User: The target is a CoA-binding protein from Actinomycetes, possibly a single domain of it: MIFSDPASVAVVGASDDPAKWGHWLARGALTGRDRRAVHLVNRGGGSVLSHPTVRSLSELAEAPELVVLAVPAAHVPAVVDEALAVGVRGFVGIPSGIDDRVIGRIREAGARLLGPNCLGVFDAATS

The starting binder is a nanobody: EVQLVESGGGLVQAGGSLRLSCVASGITYLSPFMAWYRQPPGNERDWVATIFLSDTAYADSVKGRFTVSRDNAKNTLYLQMNSLEPEDTATYYCWDQLRKIWGQGTLVTVSS

The two are predicted to dock like this:
């Protein structure tokens, strides 16, 4: 698994609302959909950016290589726990929304958390 | 202390133009995710426009009339407002989504 060129990415908290991180992170991820599997996760269902969503990571047939955490900080622990349970080993998050205890859980599971600087790298790497 | 300071507001007649500025101080770079909001008198603060890196989005009510832009060398976010209507009357606020800070606002009054 190569985090700079993942075979699959899930954006958890994808949104059509341009005021939210999930909108722009989903747009960025979708620019690479010809080169990798892109999944959008939205608990409300339906579509985001005219792309179908699943309601949770457990609905995916396989664990994505990378999960982008675009949910409010209060929801991050539950999403991380679900992602680890289905076998996700790579995360990207907004640093202000991730508790040190959650970071510890990611590391103890043998997974990695990439910081917000990866958001710029992620956008560039989608080419 | 990171601060956002808006300027450029004032009284303008319908059909006129204004350019708002939001200068960020106490930082070395402008956030990649910035926005403009406005609060009409007696109403809640409404989203107006977003700039994310080089990409932009606009509320339907301002599309084609307003343009958001940034100058990273000056740590400044801009809102160019053309074809102003009385319904555009509001206090306009700059928002940094990464740092979760608001500016103090600049009042725009559009007279008919």
């Amino acid at each position: 698994m190569i985090f700079s060129d993942p075979a699959s990415v899930a954006v958890v908290g994808a949104s059509d609302d341009p005021a939210k991180w999930g909108h722009w992170l989903a747009r960025g991820a979708l620019t690479g959909r010809d080169r990798r599997a892109v999944h959008l996760v939205n608990r409300g269902g339906g579509s985001v950016l005219s792309h179908p969503t699943v309601r949770s990571l457990s609905e995916l047939a396989e664990a994505p290589e990378l999960v982008v955490l675009a949910v409010p900080a209060a929801h991050v622990p539950a999403v991380v726990d679900e992602a680890l349970a289905v076998g996700v080993r790579g995360f990207v998050g907004i640093p202000s929304g991730i508790d040190d205890r959650v970071i510890g859980r990611i590391r103890e599971a043998g997974a990695r958390l990439l910081g917000p600087n990866c958001l710029g790298v992620f956008d560039a790497a989608t080419s | 202390e990171v601060q956002l300071v808006e300027s450029g507001g004032g009284l303008v007649q319908a059909g006129g133009s204004l350019r708002l500025s939001c200068v960020a101080s106490g930082i070395t770079y402008l956030s990649p995710f910035m926005a403009w909001y406005r609060q009409p008198p007696g109403n809640e603060r409404d989203w107006v426009a977003t700039i994310f890196l080089s990409d932009t989005a606009y509320a339907d009510s301002v599309k084609g009339r307003f343009t958001v832009s940034r100058d990273n060398a000056k740590n400044t976010l801009y809102l160019q407002m053309n074809s102003l209507e009385p319904e555009d009357t509001a206090t306009y606020y700059c928002w940094d989504q990464l740092r979760k800070i608001w500016g103090q606002g600049t009042l725009v009054t559009v007279s008919s």

Where do they meet?

Advisor: The nanobody sits against the target's loop residues Pro18, Ala19 and Lys20 and its helical residues Trp21 and Trp24. Binder Phe33 in CDR1 and Phe52 in CDR2 each contact both tryptophans. Other CDR2 residues cover target Pro18 and Trp24, framework Trp47 also rests on that proline, and CDR3 meets target Trp21. Numbering runs sequentially along each chain and follows no antibody scheme. All structures and outcomes here come from a structure prediction model and are untested by experiment.

User: What does Q97G do in the binder's CDR3?

Advisor: It is predicted to strengthen binding. Binder Gln97 lies against target Trp21, whereas Gly97 hydrogen bonds to it through the backbone. Binder Trp47 also gains contact with target Ala19. Removing the side chain plausibly lets the main chain approach the tryptophan. This mutant becomes the best design so far.

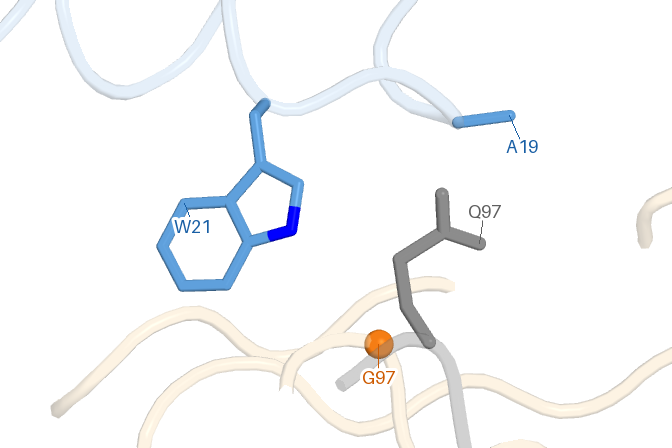
Q97G is shown with target Ala19 and Trp21, with the old side chain in gray, the new residue in orange and the target's residues in blue. These views use one predicted model apiece and draw its polar contacts as dashes; the description keeps to bonds found in a majority of the models.

User: What about G97R at the same position?

Advisor: Arginine is predicted to weaken binding greatly. The mutant has no reliable placement on the target, so its contacts cannot be read. A long, charged side chain may interfere with the approach that lets binder Gly97 bond to target Trp21. Glycine stays.

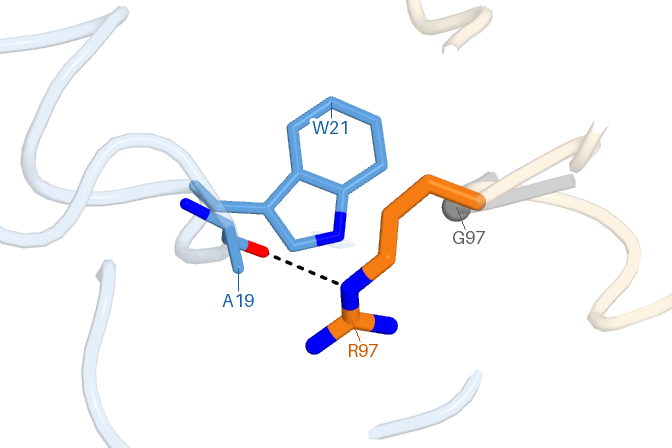
G97R is shown beside target Ala19 and Trp21.

User: How does L98V fare, one residue along?

Advisor: Predicted binding weakens, so the binder keeps Leu98. Both leucine and valine lean on target Trp21, and the contacts alone do not explain the difference. Valine is shorter and branches nearer the backbone, so it may cover the ring less well.

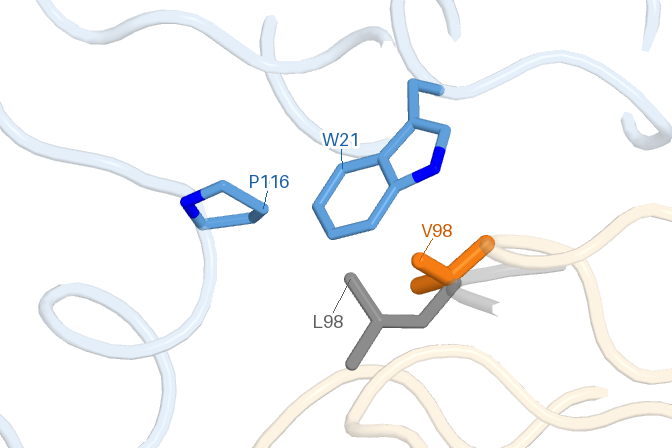
L98V is shown with target Trp21 and Pro116.

User: And changing both positions, with G97L+L98K?

Advisor: The pair is predicted to weaken binding sharply. In the best design so far, both binder positions engage target Trp21, but this mutant finds no dependable docking arrangement. Bulk at 97 or charge at 98 could be responsible, and their effects cannot be separated. Neither is kept.

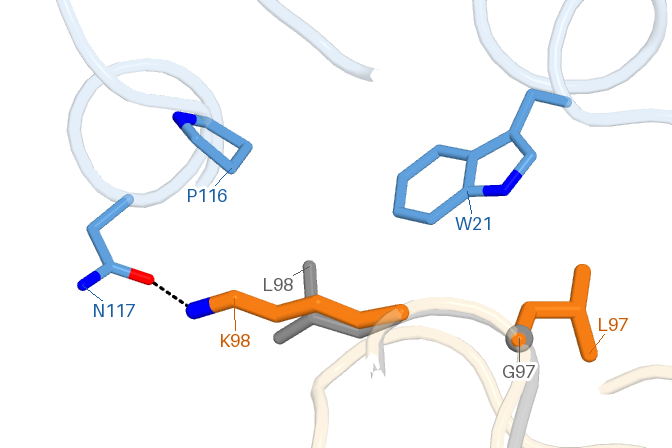
G97L+L98K is shown near target Trp21, Pro116 and Asn117.

User: What happens with G97F+K100H, also in CDR3?

Advisor: Binding is predicted to be much weaker, and both mutations are dropped. Beforehand, binder Gly97 bonds to target Trp21 while binder Lys100 only grazes target Ser96. Afterward, the nanobody's position is uncertain. Crowding by phenylalanine is a reasonable suspicion, though a contribution from histidine cannot be excluded.

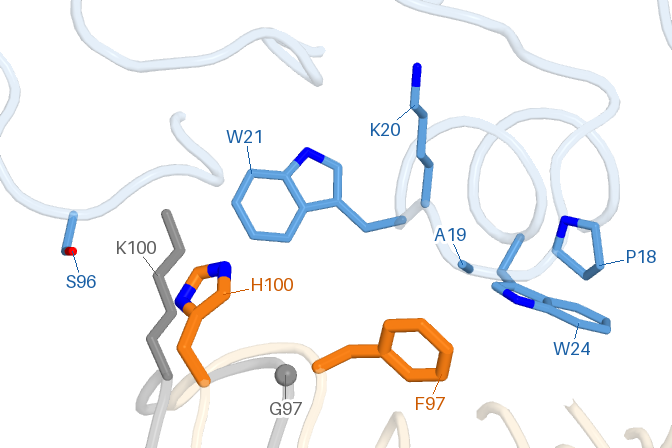
G97F+K100H is shown with target Pro18, Ala19, Lys20, Trp21, Trp24 and Ser96.

User: What does P32S do in CDR1?

Advisor: It is predicted to weaken binding substantially. Binder Pro32 rests against target Leu119, while serine makes no consistent contact. Binder Ala57 also loses target Pro18. Proline offers a nonpolar ring and restricts the backbone, so replacing it may cost both local packing and loop shape. The proline is retained.

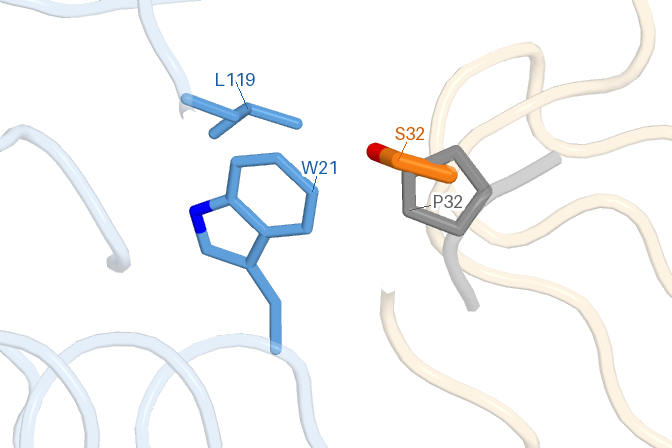
P32S is shown beside target Trp21 and Leu119.

User: How about G97V in CDR3?

Advisor: A large weakening of binding is predicted, so glycine remains. No trustworthy complex emerges to replace the one in which binder Gly97 bonds to target Trp21. Valine branches right beside the main chain and may prevent a conformation that glycine adopts easily.

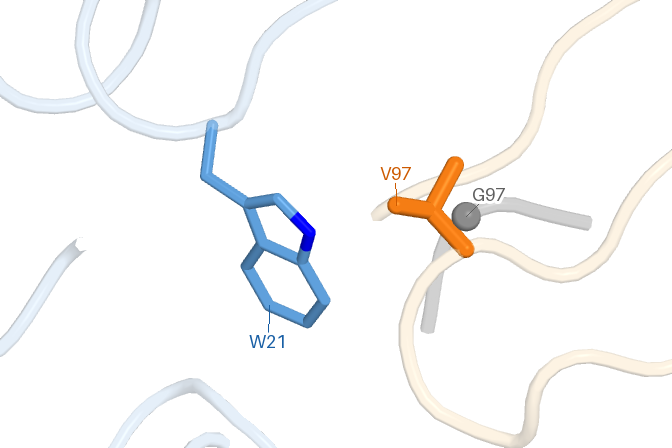
G97V is shown with target Trp21.

User: What comes of L98Y next door?

Advisor: Predicted binding is about the same. Binder Tyr98 keeps leucine's contact with target Trp21 and also reaches target Pro116, while binder Phe33 loses target Ala19. An aromatic ring appears to fit this nonpolar patch, with the gain and loss perhaps offsetting each other. The best design so far keeps leucine.

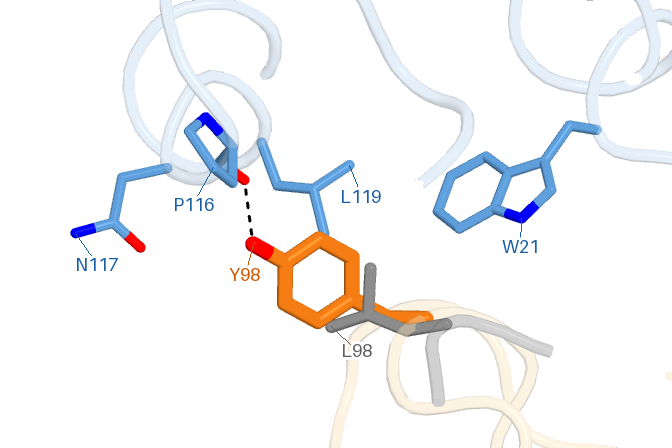
L98Y is shown among target Trp21, Pro116, Asn117 and Leu119.

User: What is the effect of T50L in CDR2?

Advisor: Leucine here is predicted to weaken binding severely. Binder Thr50 hydrogen bonds to the backbone of target Pro18 and lies against target Trp24, whereas the mutant cannot be placed with confidence. Leucine lacks the hydroxyl and branches farther from the backbone, a shape that may fit this space poorly. It is not adopted.

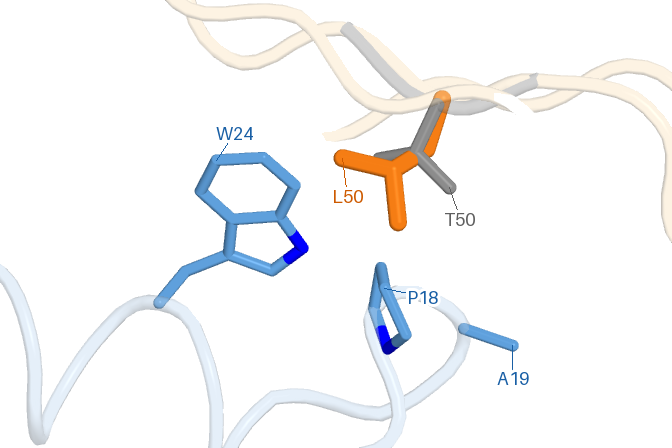
T50L is overlaid on the earlier design's pose, with target Pro18, Ala19 and Trp24.

User: And K100Q in CDR3?

Advisor: It leaves predicted binding essentially unchanged. Binder Lys100 only brushes target Ser96, and glutamine has no lasting target contact. The positive charge seems to contribute little at this edge of the interface. Lysine stays.

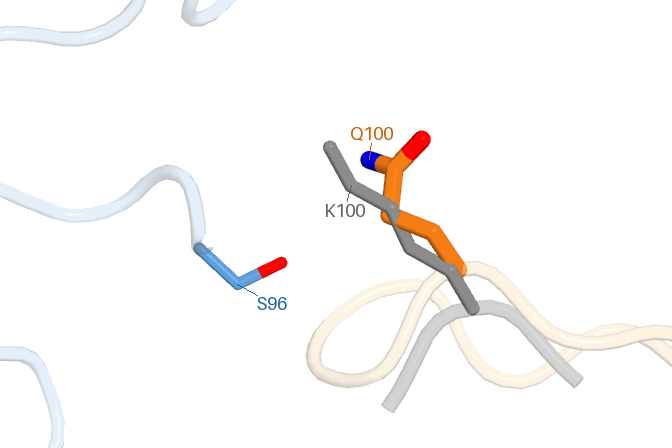
K100Q is shown with target Ser96.

User: What about T56W+K100Y, spanning CDR2 and CDR3?

Advisor: Together they make little difference to predicted binding, and neither is carried forward. Binder Thr56 skims target Trp24 and Arg27, while its replacement skims only Trp24. Binder Tyr100 comes near target Trp21 and Pro95 as well as Ser96, but all these contacts are marginal. The large rings probably bury too little surface to help.

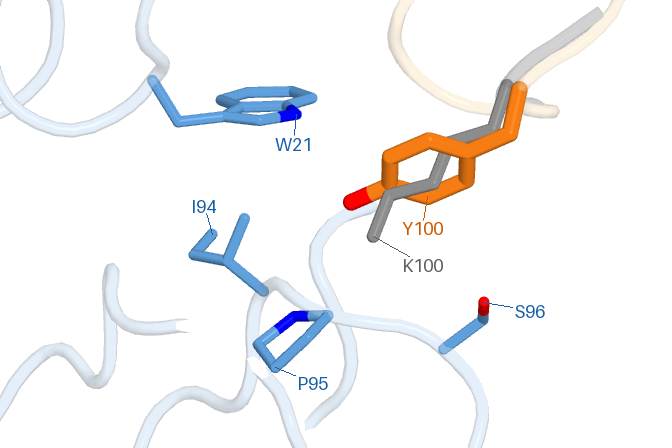
K100Y is shown with target Trp21, Ile94, Pro95 and Ser96.

User: How does T56I do on its own?

Advisor: Binding is predicted to stay roughly level. Binder Ile56 keeps only a glancing contact with target Arg27. Elsewhere, binder Trp47 trades target Ala19 for Trp24, and binder Phe52 and Leu53 pick up target Leu25 and Leu119, respectively. However, binder Thr50 loses its hydrogen bond to target Pro18, and binder Asp55 leaves target Trp24. These shifts may cancel out, and the mutation is not kept.

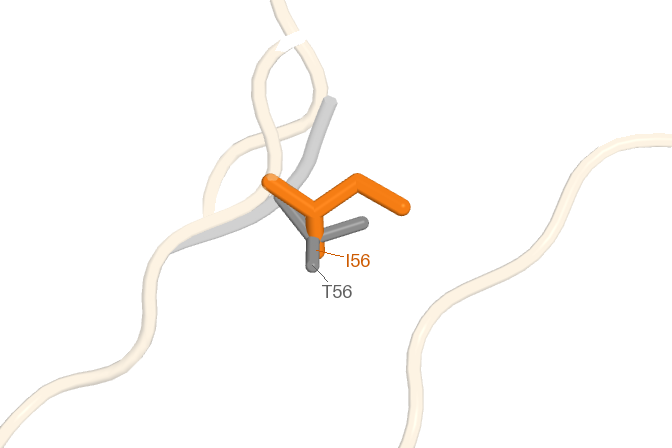
T56I is shown with the old binder overlaid on the new pose and no target residue near enough to draw.

User: What does T50I do, also in CDR2?

Advisor: Isoleucine is predicted to strengthen binding. Binder Ile50 gives up threonine's hydrogen bond and instead nestles against target Pro18 and Ala19, still touching Trp24. Binder Trp47 loses its contact with that alanine. Like threonine and unlike leucine, isoleucine branches at the first side-chain carbon, so it may preserve the fit while adding nonpolar surface. T50I joins Q97G in the best design so far.

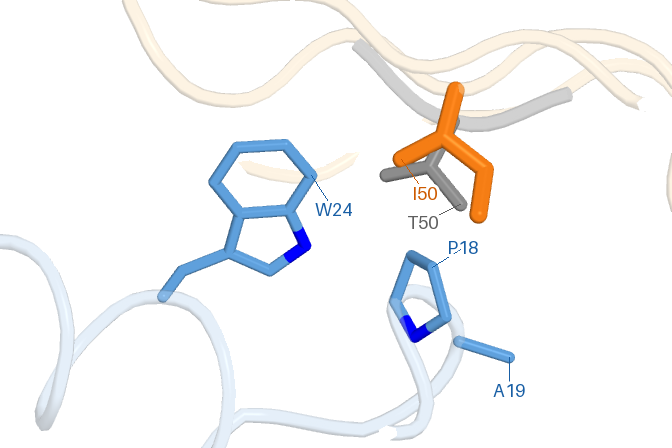
T50I is shown with target Pro18, Ala19 and Trp24.

User: What happens with D55R in the same loop?

Advisor: This mutation is predicted to weaken binding drastically. In the best design so far, binder Asp55 contacts target Trp24 and forms a salt bridge with target Arg27. The mutant has no well-defined bound position. Reversing the charge likely turns that attraction into repulsion, and aspartate is kept.

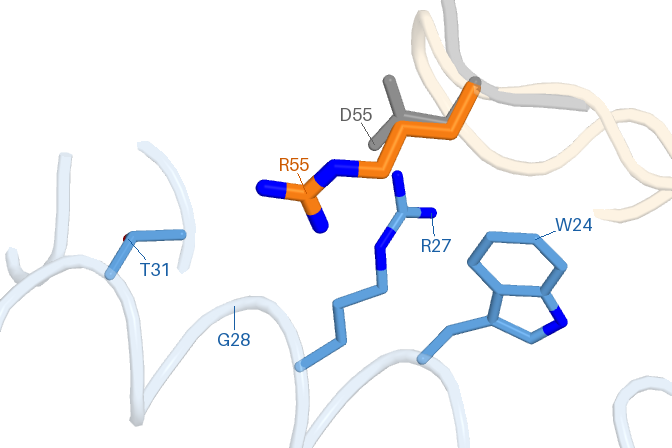
D55R is overlaid on the earlier design's pose, with target Trp24, Arg27, Gly28 and Thr31.

User: How about L30R+A57G, in CDR1 and CDR2?

Advisor: The combination is predicted to strengthen binding. Binder position 30 has no regular target contact as either leucine or arginine. Binder Ala57 sits against target Pro18 and Trp24, whereas glycine hardly reaches the tryptophan. Elsewhere, binder Pro32 gains target Trp21, binder Phe52 gains target Leu25, and binder Ser54 hydrogen bonds to target Asp123, although binder Ile50 loses target Ala19. The nanobody may be settling differently on the site, but neither mutation can be credited alone. Both enter the best design so far.

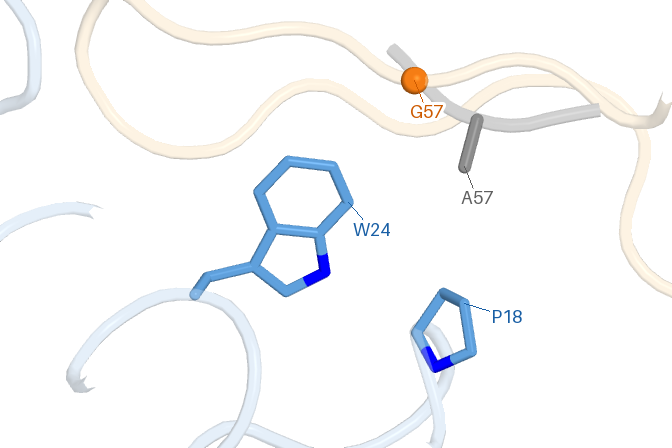
A57G is shown beside target Pro18 and Trp24.

User: What is the result of G97S in CDR3?

Advisor: Serine is predicted to weaken binding greatly, so glycine stays. Binder Ser97 has a hydrogen bond to target Trp21 in place of glycine's backbone one, and binder Tyr29 gains contact with target Pro116 and a bond to the backbone of target Asn117. Meanwhile, binder Ser54 loses its bond to target Asp123, and binder Asp55 loses target Ala124. Even this small side chain may tilt the nanobody at CDR2's expense.

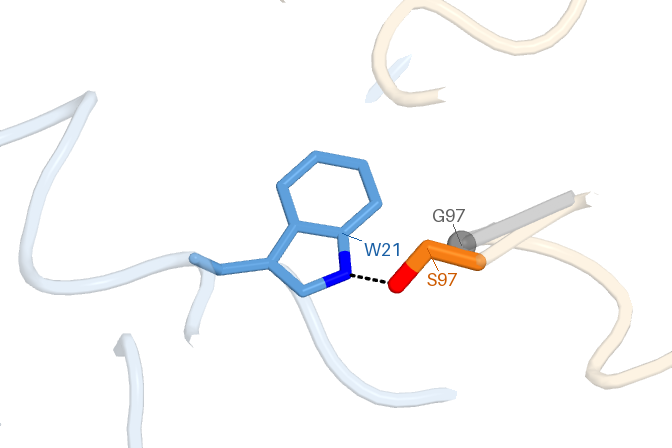
G97S is shown with target Trp21.

User: And L98R beside it?

Advisor: Much weaker binding is predicted. Binder Leu98 lies against target Trp21 and Pro116, while the arginine mutant yields no reliable complex. Those nonpolar rings probably compensate poorly for taking a charged group out of water. Leucine is retained.

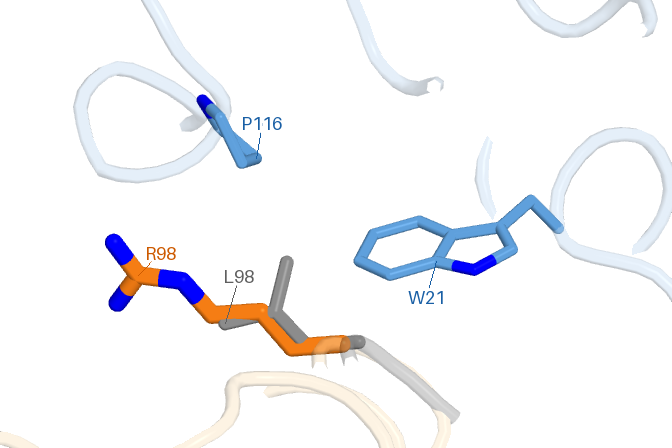
L98R is overlaid on the earlier design's pose, with target Trp21 and Pro116.

User: Which design is best overall?

Advisor: It carries L30R+T50I+A57G+Q97G, which together are predicted to strengthen binding greatly over the start, with a confidently modelled interface. Its sequence is: EVQLVESGGGLVQAGGSLRLSCVASGITYRSPFMAWYRQPPGNERDWVAIIFLSDTGYADSVKGRFTVSRDNAKNTLYLQMNSLEPEDTATYYCWDGLRKIWGQGTLVTVSS

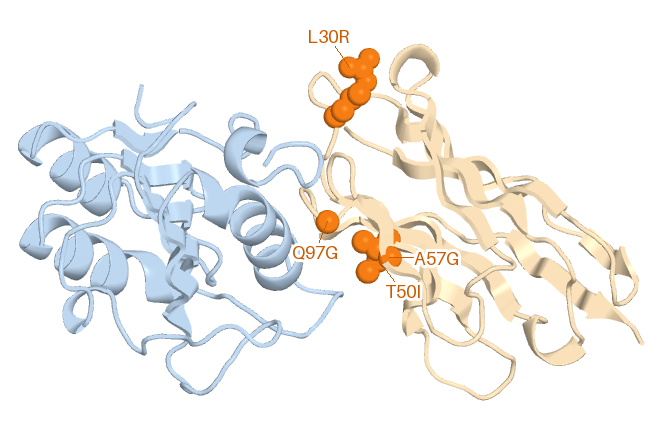
The whole final complex is shown with the target in pale blue, the binder in pale orange and the side chains that differ from the start as orange spheres.

User: What does this target want from a binder?

Advisor: The predictions favor close nonpolar packing around target Trp21 and Trp24. Binder Phe33 and Phe52 contact both rings, and binder Trp47 covers target Pro18, though no mutant tests those three. Proline is favored over serine at binder position 32, against target Trp21 and Leu119. At binder position 50, isoleucine does best against target Pro18 and Trp24. Binder position 97 favors glycine, with its backbone bond to target Trp21, and position 98 takes leucine or tyrosine against target Trp21 and Pro116.

Polar contacts from CDR2 border this patch. Binder Asp55 pairs with target Arg27, the backbone of binder Thr56 bonds to that same arginine, and binder Ser54 bonds to target Asp123. The binder's Arg30 and Gly57 are supported only as a pair, while the side chains at its positions 56 and 100 appear to matter little.

The predictions argue against adding a side chain at binder position 97, even one as small as serine's. They also disfavor leucine at 50, a positive charge at 55, and valine or arginine at 98.